The target was an ABM domain-containing protein.

Target sequence: MTISVIANIKAKSDQKETLEALLKSVIEPTLQEEGCLKYELYISENDSSRYFFLEEWRSREDLNIHLASDYIQSLFGNIQSLIESSDIVEIKKI

Starting antibody Fv, numbered sequentially along each chain: VH: QVQLQQPGAELVKPGASVKLSCKASGYTSKYTGIHWVKQRPGRGLEWIGRIDLDNGGTAYNEKFKSKATLTVDKPSSTAYMALSSLTSADSAVYYCARLLVLGSTLTFYWGQGTTLTVSS VL: QAVVTQESALTTSPGETVTLTCRSSTGAVTDNNVANWVQEKPDHLFTGLIGGMNKRAPGVPARFSGSLIGDKAALTITGGQTEDEAIYFCALFYDFFWVFGGGTKLTVL

The two are predicted to dock like this:
């Protein structure tokens, strides 16, 4: 069963450009992971400081490999001071 | 093929500091972490930490936070680990390793290790 | 801090199946620990065998498999060979750091 994920990430008011660059930087390497079926970055039309990743993963194991990767671990460390909030949820179609 | 180049041995005196190098040759440093691992003779492995060659971001094992400092020289694709206030307990083989996602797996690829001897 | 525990030594014979285990002091090992298995041969030759719990690294023989057995990560060698005599380390991921086990010395007689 595939795993669908939405990550909702809000930038601090003066950190939007820095955050956006970091979030963009992980798109290409993520798409090269064999277990990644979808990895898209969006910005809210209602809040220009709010970003969404829409993700789909082939399996739980593949998602866990992604989260343990060096470049994602570095992203997590680098964005903590730049964000106001984050909410990462797994979803399924009903 | 990525190769991690480490000097074979270092001999230092107690109380000194040393800076161990790990050069990543043959590939770009982009999206690459360098992990450091300690092995004492006849003992297991201890993960010290990692550093991202691209942006210098680090994570450390709490046990090593006051002992080890990880840095990077991005132009040369070289990671460094500085060890301070050396004692005989720091005598060990120190490995650098890459943790890569290749296809569907996440695997460590190891350097040859540097044997550090702390002796008066 | 988490401690990862492995058998200190195991003995097998050519053609036999042997299973090495990897226990976490924090509780049951799960897929979240992204278990990795590493082989050390003489002169500090380290080779990654298994990553992501059960994913074989490129070029690793099919006789090596990774799994969860009960509350432990496991490395199974099906039909072991004399060249499989080595020290085997597991590594478990805890959200942002790794912990290695003490290693299992496998003897093939």
């Amino acid at each position: 069963m595939t795993i669908s994920v939405i990550a909702n990430i809000k930038a601090k008011s003066d950190q939007k450009e820095t955050l956006e660059a970091l979030l963009k930087s992980v798109i290409e390497p993520t798409l090269q992971e064999e277990g990644c079926l979808k990895y898209e970055l969006y910005i809210s039309e209602n809040d220009s400081s709010r970003y969404f990743f829409l993700e789909e993963w082939r399996s739980r194991e593949d998602l866990n490999i992604h989260l343990a990767s060096d470049y994602i671990q570095s992203l997590f460390g680098n964005i903590q001071s730049l964000i106001e909030s984050s909410d990462i949820v797994e979803i399924k179609k009903i | 093929q990525v190769q991690l180049q480490q000097p074979g041995a270092e001999l230092v005196k107690p109380g000194a500091s040393v800076k161990l190098s790990c050069k990543a040759s043959g590939y770009t440093s982009k999206y690459t972490g360098i992990h450091w691992v300690k092995q004492r003779p006849g003992r297991g492995l201890e993960w010290i930490g990692r550093i991202d060659l691209d942006n210098g971001g680090t994570a450390y094992n709490e046990k090593f936070k006051s002992k080890a400092t990880l840095t990077v020289d991005k132009p040369s694709s070289t990671a460094y680990m500085a060890l301070s206030s050396l004692t005989s307990a720091d005598s060990a083989v120190y490995y650098c390793a890459r943790l890569l996602v290749l296809g569907s797996t996440l695997t460590f690829y190891w350097g040859q290790g540097t044997t550090l001897t702390v002796s008066s | 801090q988490a401690v990862v525990t492995q058998e200190s030594a195991l003995t097998t014979s050519p053609g036999e199946t042997v299973t090495l285990t990897c226990r976490s002091s924090t509780g049951a090992v799960t897929d979240n620990n992204v278990a990795n298995w590493v082989q050390e041969k003489p002169d500090h030759l380290f080779t990654g065998l298994i990553g992501g719990m059960n994913k074989r690294a490129p070029g690793v023989p099919a006789r090596f498999s990774g799994s969860l057995i009960g509350d432990k990560a496991a490395l199974t060698i099906t039909g072991g060979q004399t060249e499989d005599e080595a020290i085997y380390f597991c590594a478990l991921f805890y959200d942002f750091f790794w912990v290695f086990g003490g290693g299992t010395k496998l003897t093939v007689l």

All structures and binding effects here were model predictions, and experiments might show otherwise.

## VH Ile34 and VL Val34

Introducing leucine in place of VH Ile34 and glutamate in place of VL Val34 lowered predicted binding sharply, leaving no reliable pose. Ile34 had made no steady contact, whereas Val34, in CDR-L1, had rested against the target's helical Asn64 and Ala68. Burying a charge there was plausibly costly, though neither substitution was tested alone.

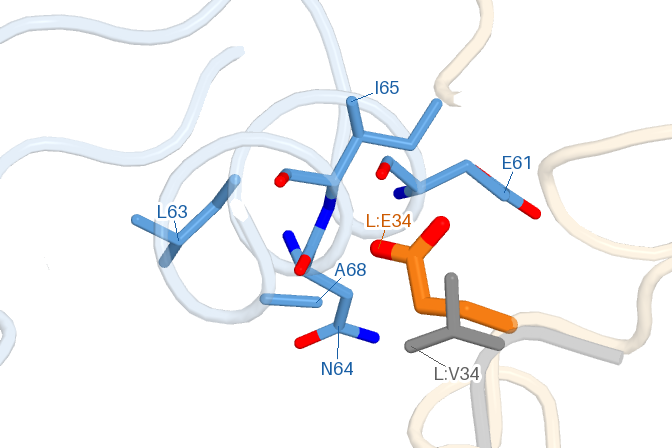
Glutamate in place of VL Val34, overlaid on the earlier pose near target Asn64 and Ala68, with the old side chain gray, the new orange and the target blue. Dashes in these pictures mark polar contacts in a single prediction; the discussion ignores those that don't recur across predictions.

## VL Phe93

With leucine in place of VL Phe93, the target was predicted to be bound less well. The CDR-L3 ring had covered target Ala68 and Gln73; the smaller leucine apparently reached only Ala68. VH Arg50 also lost its hydrogen bond to target Ser74.

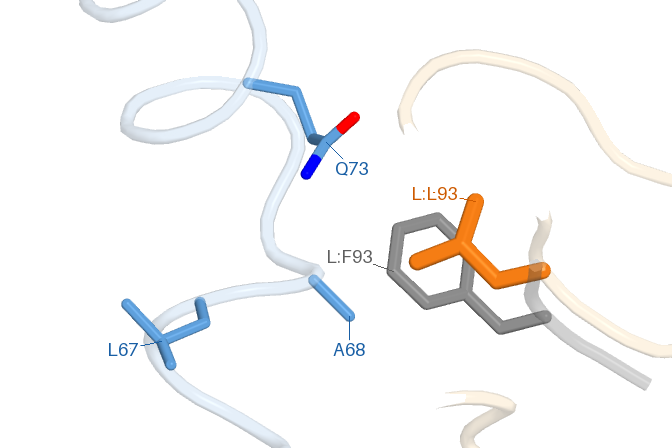
Leucine in place of VL Phe93, beside target Ala68 and Gln73.

## VH Leu106 and VL Asp31

When phenylalanine replaced VH Leu106 and leucine replaced VL Asp31, predicted affinity fell steeply, and no convincing pose remained. Leu106, in CDR-H3, had nestled against target Ile65, Ala68 and Ser69, where a ring may have been too bulky. Asp31 had made a backbone hydrogen bond with target Asn64, despite lying near the like-charged Glu61. Either substitution could have been responsible.

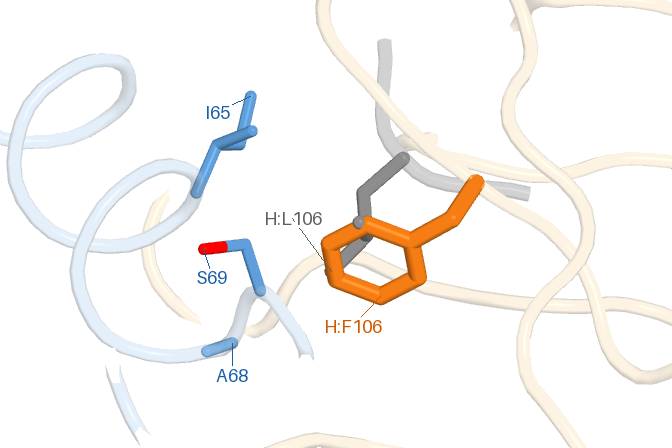
Phenylalanine in place of VH Leu106, near target Ile65, Ala68 and Ser69.

## VH Asp52

Glycine in place of VH Asp52 probably made binding far looser, and the model could not place the antibody reliably. This CDR-H2 aspartate had both touched and hydrogen-bonded to target Ser74. Glycine offered no side chain for that bond and may also have made the loop too flexible.

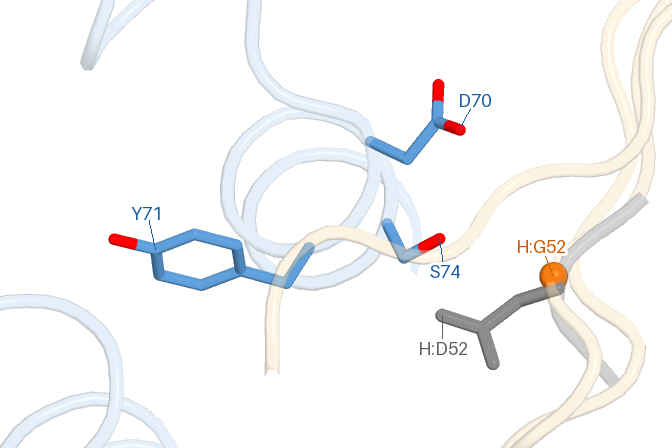
Glycine in place of VH Asp52, overlaid on the earlier pose near target Ser74.

## VL Lys55

The variant with arginine in place of VL Lys55 was a stronger predicted binder and became the working design. In CDR-L2, the lysine had sat near the like-charged target Arg58. Arginine did too, but its broad guanidinium group added a hydrogen bond to target Ser59 and a salt bridge to Asp62, which probably explained the gain.

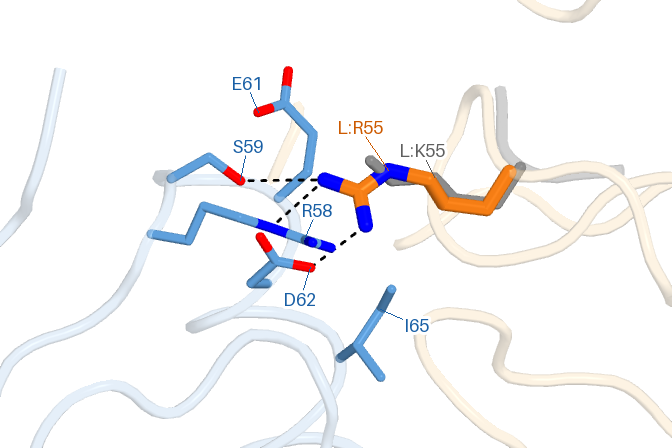
Arginine in place of VL Lys55, among target Arg58, Ser59 and Asp62.

## VL Asn54

Serine in place of VL Asn54 yielded a binder predicted to grip more firmly, and it was carried forward. Asparagine had only grazed target Glu61, near the start of a helix. Serine hydrogen-bonded to it, and neighbouring VL Arg55 gained a salt bridge to the same glutamate. The small hydroxyl side chain seemed to let both engage.

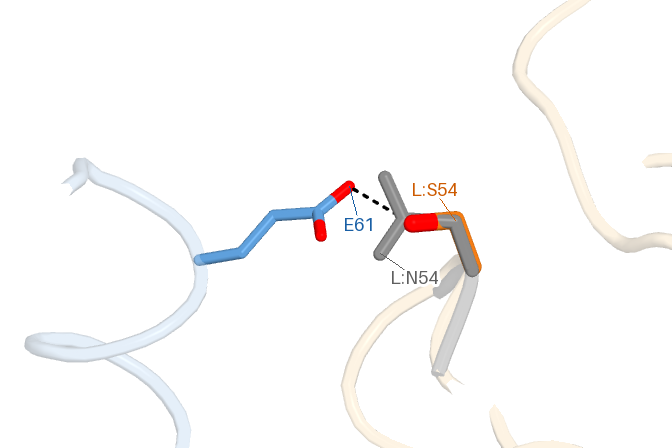
Serine in place of VL Asn54, beside target Glu61.

## VL Ser54

Introducing tyrosine in place of VL Ser54 lowered predicted binding. The ring lay against target Glu61 without making serine's hydrogen bond, presumably because its hydroxyl sat too far out. VL Arg55 also leaned on Glu61, and VH Arg50 regained its bond to target Ser74, but these did not compensate.

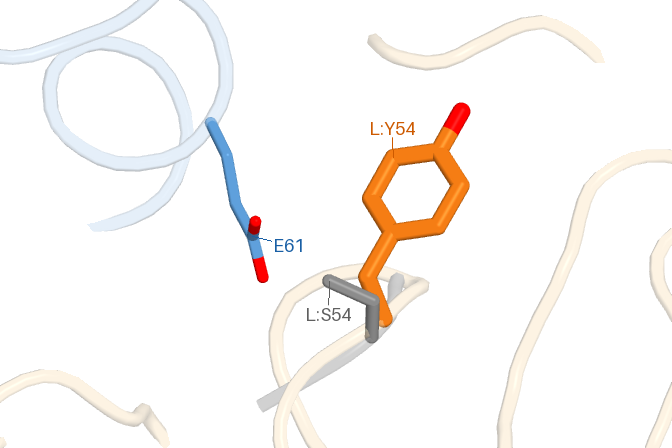
Tyrosine in place of VL Ser54, beside target Glu61.

## VH Leu99

With aspartate in place of VH Leu99, the target was expected to be bound far less well, and no dependable pose emerged. The CDR-H3 leucine had only brushed target Ala68 and Asp70. A carboxylate there would probably have repelled Asp70, so even a lightly touching position could constrain charge.

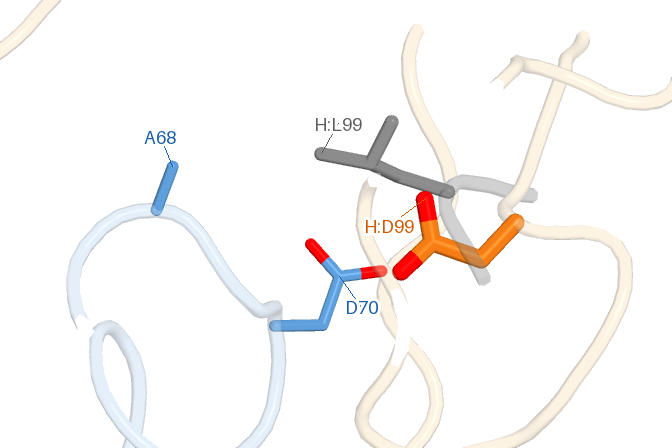
Aspartate in place of VH Leu99, overlaid on the earlier pose near target Ala68 and Asp70.

## VH Asp52 and VL Arg55

When proline replaced VH Asp52 and tyrosine replaced VL Arg55, predicted affinity dropped greatly and the antibody adopted a different pose. Proline lay against target Asp70, Gln73 and Ser74 without the former hydrogen bond. Tyrosine merely skimmed target Arg60, giving up arginine's bonds to Ser59, Glu61 and Asp62. Losing polar anchors on both chains likely allowed the shift.

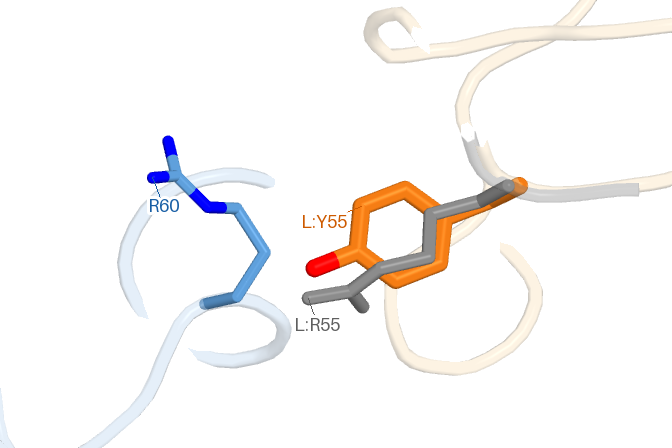
Tyrosine in place of VL Arg55, near target Arg60, with the old binder overlaid on the new pose.

## VL Arg55 and Phe96

Asparagine in place of both VL Arg55 and VL Phe96 probably loosened binding severely, with no credible pose found. Phe96, in CDR-L3, had made only glancing contact with target Gln73. The likelier cause was that short, neutral asparagine could not replace arginine's salt bridges, though the effects were not separated.

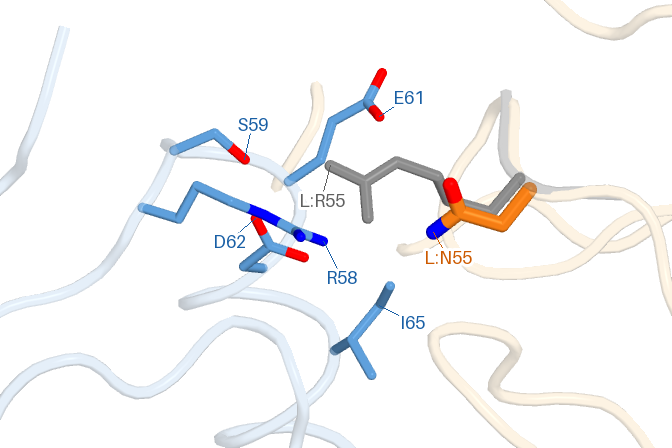
Asparagine in place of VL Arg55, overlaid on the earlier pose near target Ser59, Glu61 and Asp62.

## VH Tyr31 and Arg50

The variant with phenylalanine in place of VH Tyr31 and serine in place of VH Arg50 was a weaker predicted binder. In CDR-H1, tyrosine had hydrogen-bonded to target Ser25 and touched Tyr71. Phenylalanine lost that bond and settled among target Leu22, Val26, Tyr71, Ser74 and Leu75. Serine dropped Arg50's light contacts with target Asp70, Gln73 and Ser74. Wider hydrophobic contact was evidently insufficient to carry the pair.

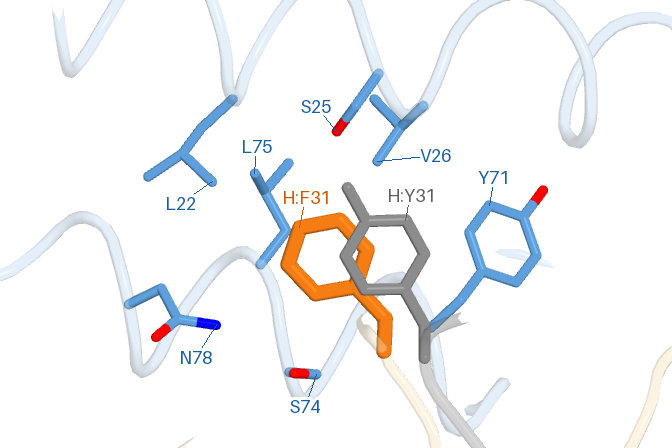
Phenylalanine in place of VH Tyr31, among target Leu22, Ser25, Val26 and Tyr71.

## VH Arg50

Isoleucine in place of VH Arg50 yielded a binder predicted to hold the target less firmly. Of arginine's light contacts from CDR-H2, only that with target Asp70 remained. So small a contact change hardly explained the result, but positive charge near Asp70 may have mattered, as the preceding serine variant also suggested.

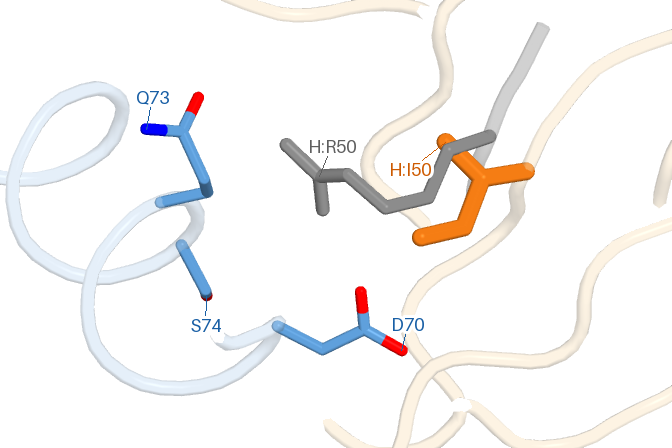
Isoleucine in place of VH Arg50, near target Asp70, Gln73 and Ser74.

## VL Arg55 and Phe93

Introducing asparagine in place of VL Arg55 and leucine in place of VL Phe93 greatly lowered predicted binding and left the pose unresolved. Leucine alone had earlier shed the contact with target Gln73 but kept a pose. That pointed to the loss of arginine's salt bridges as the additional damage.

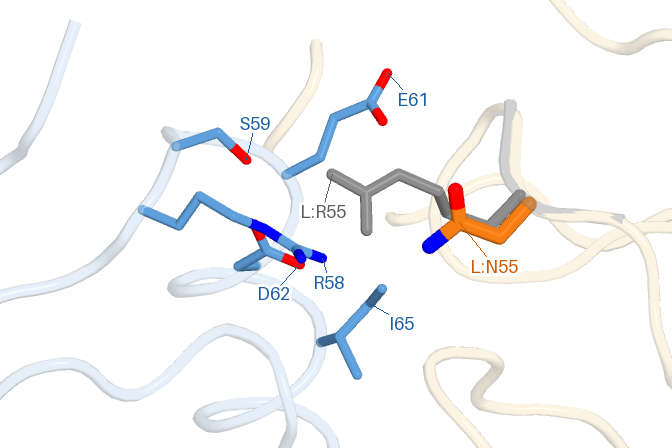
Asparagine in place of VL Arg55, overlaid on the earlier pose near target Arg58, Glu61 and Asp62.

## VL Ser54

With aspartate in place of VL Ser54, the target was predicted to be bound more weakly. The hydrogen bond to target Glu61 vanished, as did VL Arg55's salt bridge to it, consistent with repulsion between carboxylates. VL Val34 and Phe93 also lost contact with target Ala68 and Gln73, respectively.

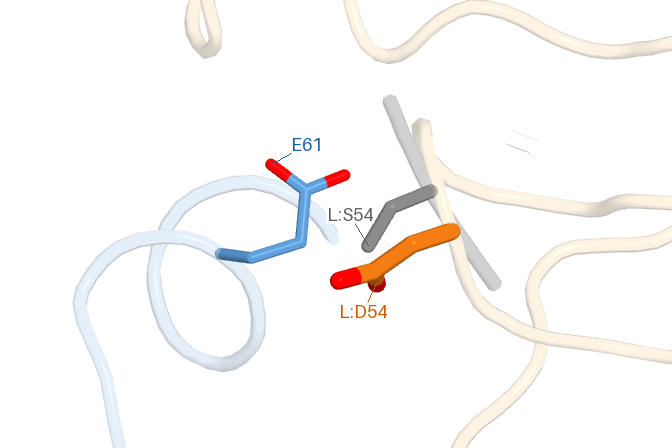
Aspartate in place of VL Ser54, near target Glu61.

## VL Arg55

When valine replaced VL Arg55, predicted affinity fell dramatically, without a trustworthy pose. Short and nonpolar, valine could not reproduce the bonds to target Ser59, Glu61 and Asp62. This substitution isolated the position and supported the need for a long, positive side chain.

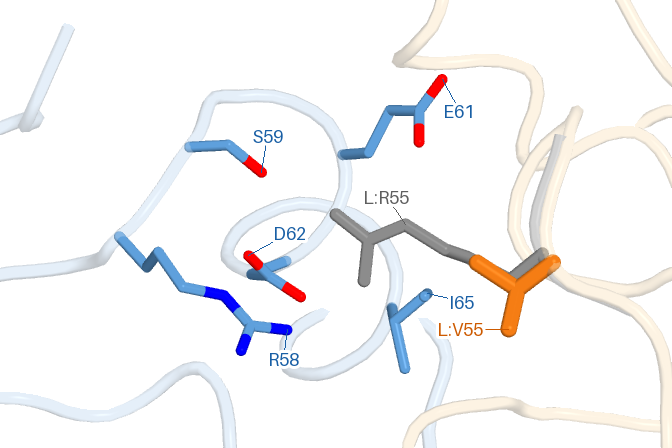
Valine in place of VL Arg55, overlaid on the earlier pose near target Ser59, Glu61 and Asp62.

## VH Gly57 and VL Ala35

Phenylalanine in place of VH Gly57, with valine in place of VL Ala35, probably tightened binding, and both were kept. Neither original residue had steadily touched the target, nor did the valine. The new CDR-H2 ring lay on the target helix at Ser74 and Gly77, where glycine's lack of a side chain presumably left room. VH Arg50 gained a salt bridge to target Asp70, VH Leu99 closed onto that aspartate, and VL Met53 made a backbone hydrogen bond with target Glu61. The ring was the plausible contributor, but an indirect effect of valine remained possible.

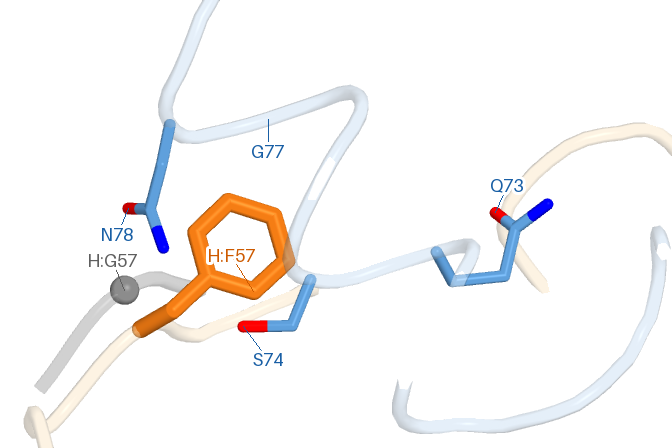
Phenylalanine in place of VH Gly57, beside target Ser74 and Gly77.

## What the predictions favored

The best design carried VH Phe57 and VL Val35, Ser54 and Arg55. It had a confidently modelled interface and was predicted to bind far better than the starting antibody.

Final sequence: VH: QVQLQQPGAELVKPGASVKLSCKASGYTSKYTGIHWVKQRPGRGLEWIGRIDLDNGFTAYNEKFKSKATLTVDKPSSTAYMALSSLTSADSAVYYCARLLVLGSTLTFYWGQGTTLTVSS VL: QAVVTQESALTTSPGETVTLTCRSSTGAVTDNNVVNWVQEKPDHLFTGLIGGMSRRAPGVPARFSGSLIGDKAALTITGGQTEDEAIYFCALFYDFFWVFGGGTKLTVL

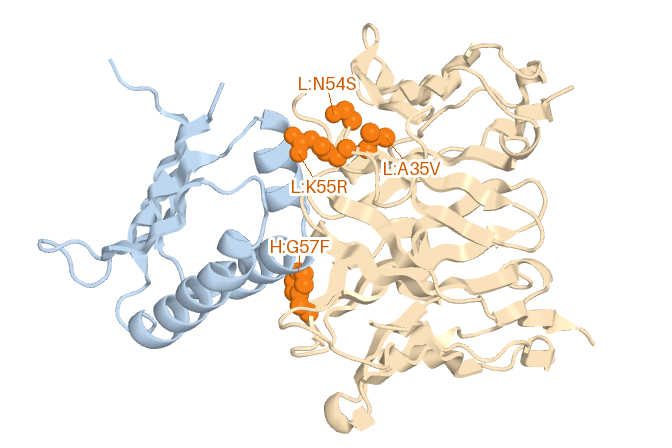
The final complex, with the target pale blue, the binder pale orange and substituted side chains as orange spheres.

The predictions favored complementing the target's acidic residues. Glu61 and Asp62 called for arginine at VL 55, with a small hydroxyl side chain at VL 54. Asp70 was served by VH His35 and Arg50, with uncharged Leu99 alongside, and Ser74 by a hydrogen-bonding side chain at VH 52.

Along the target helices, the model preferred an aromatic ring at VL 93, over Ala68 and Gln73, and probably another at VH 57, over Gly77. Aliphatic VL Val34 and VH Leu106 covered Asn64, Ile65 and Ala68, and VH Tyr31 bonded to Ser25, though these three were changed only in pairs. VH Val101, Gly103 and Ser104 held the target's Glu33–Glu34 loop and were never varied.

The predictions argued against new carboxylates facing target Glu61 or Asp70, bulk at VL 54, a smaller side chain at VL 93, and removing the polar anchors at VH 50, VH 52 and especially VL 55.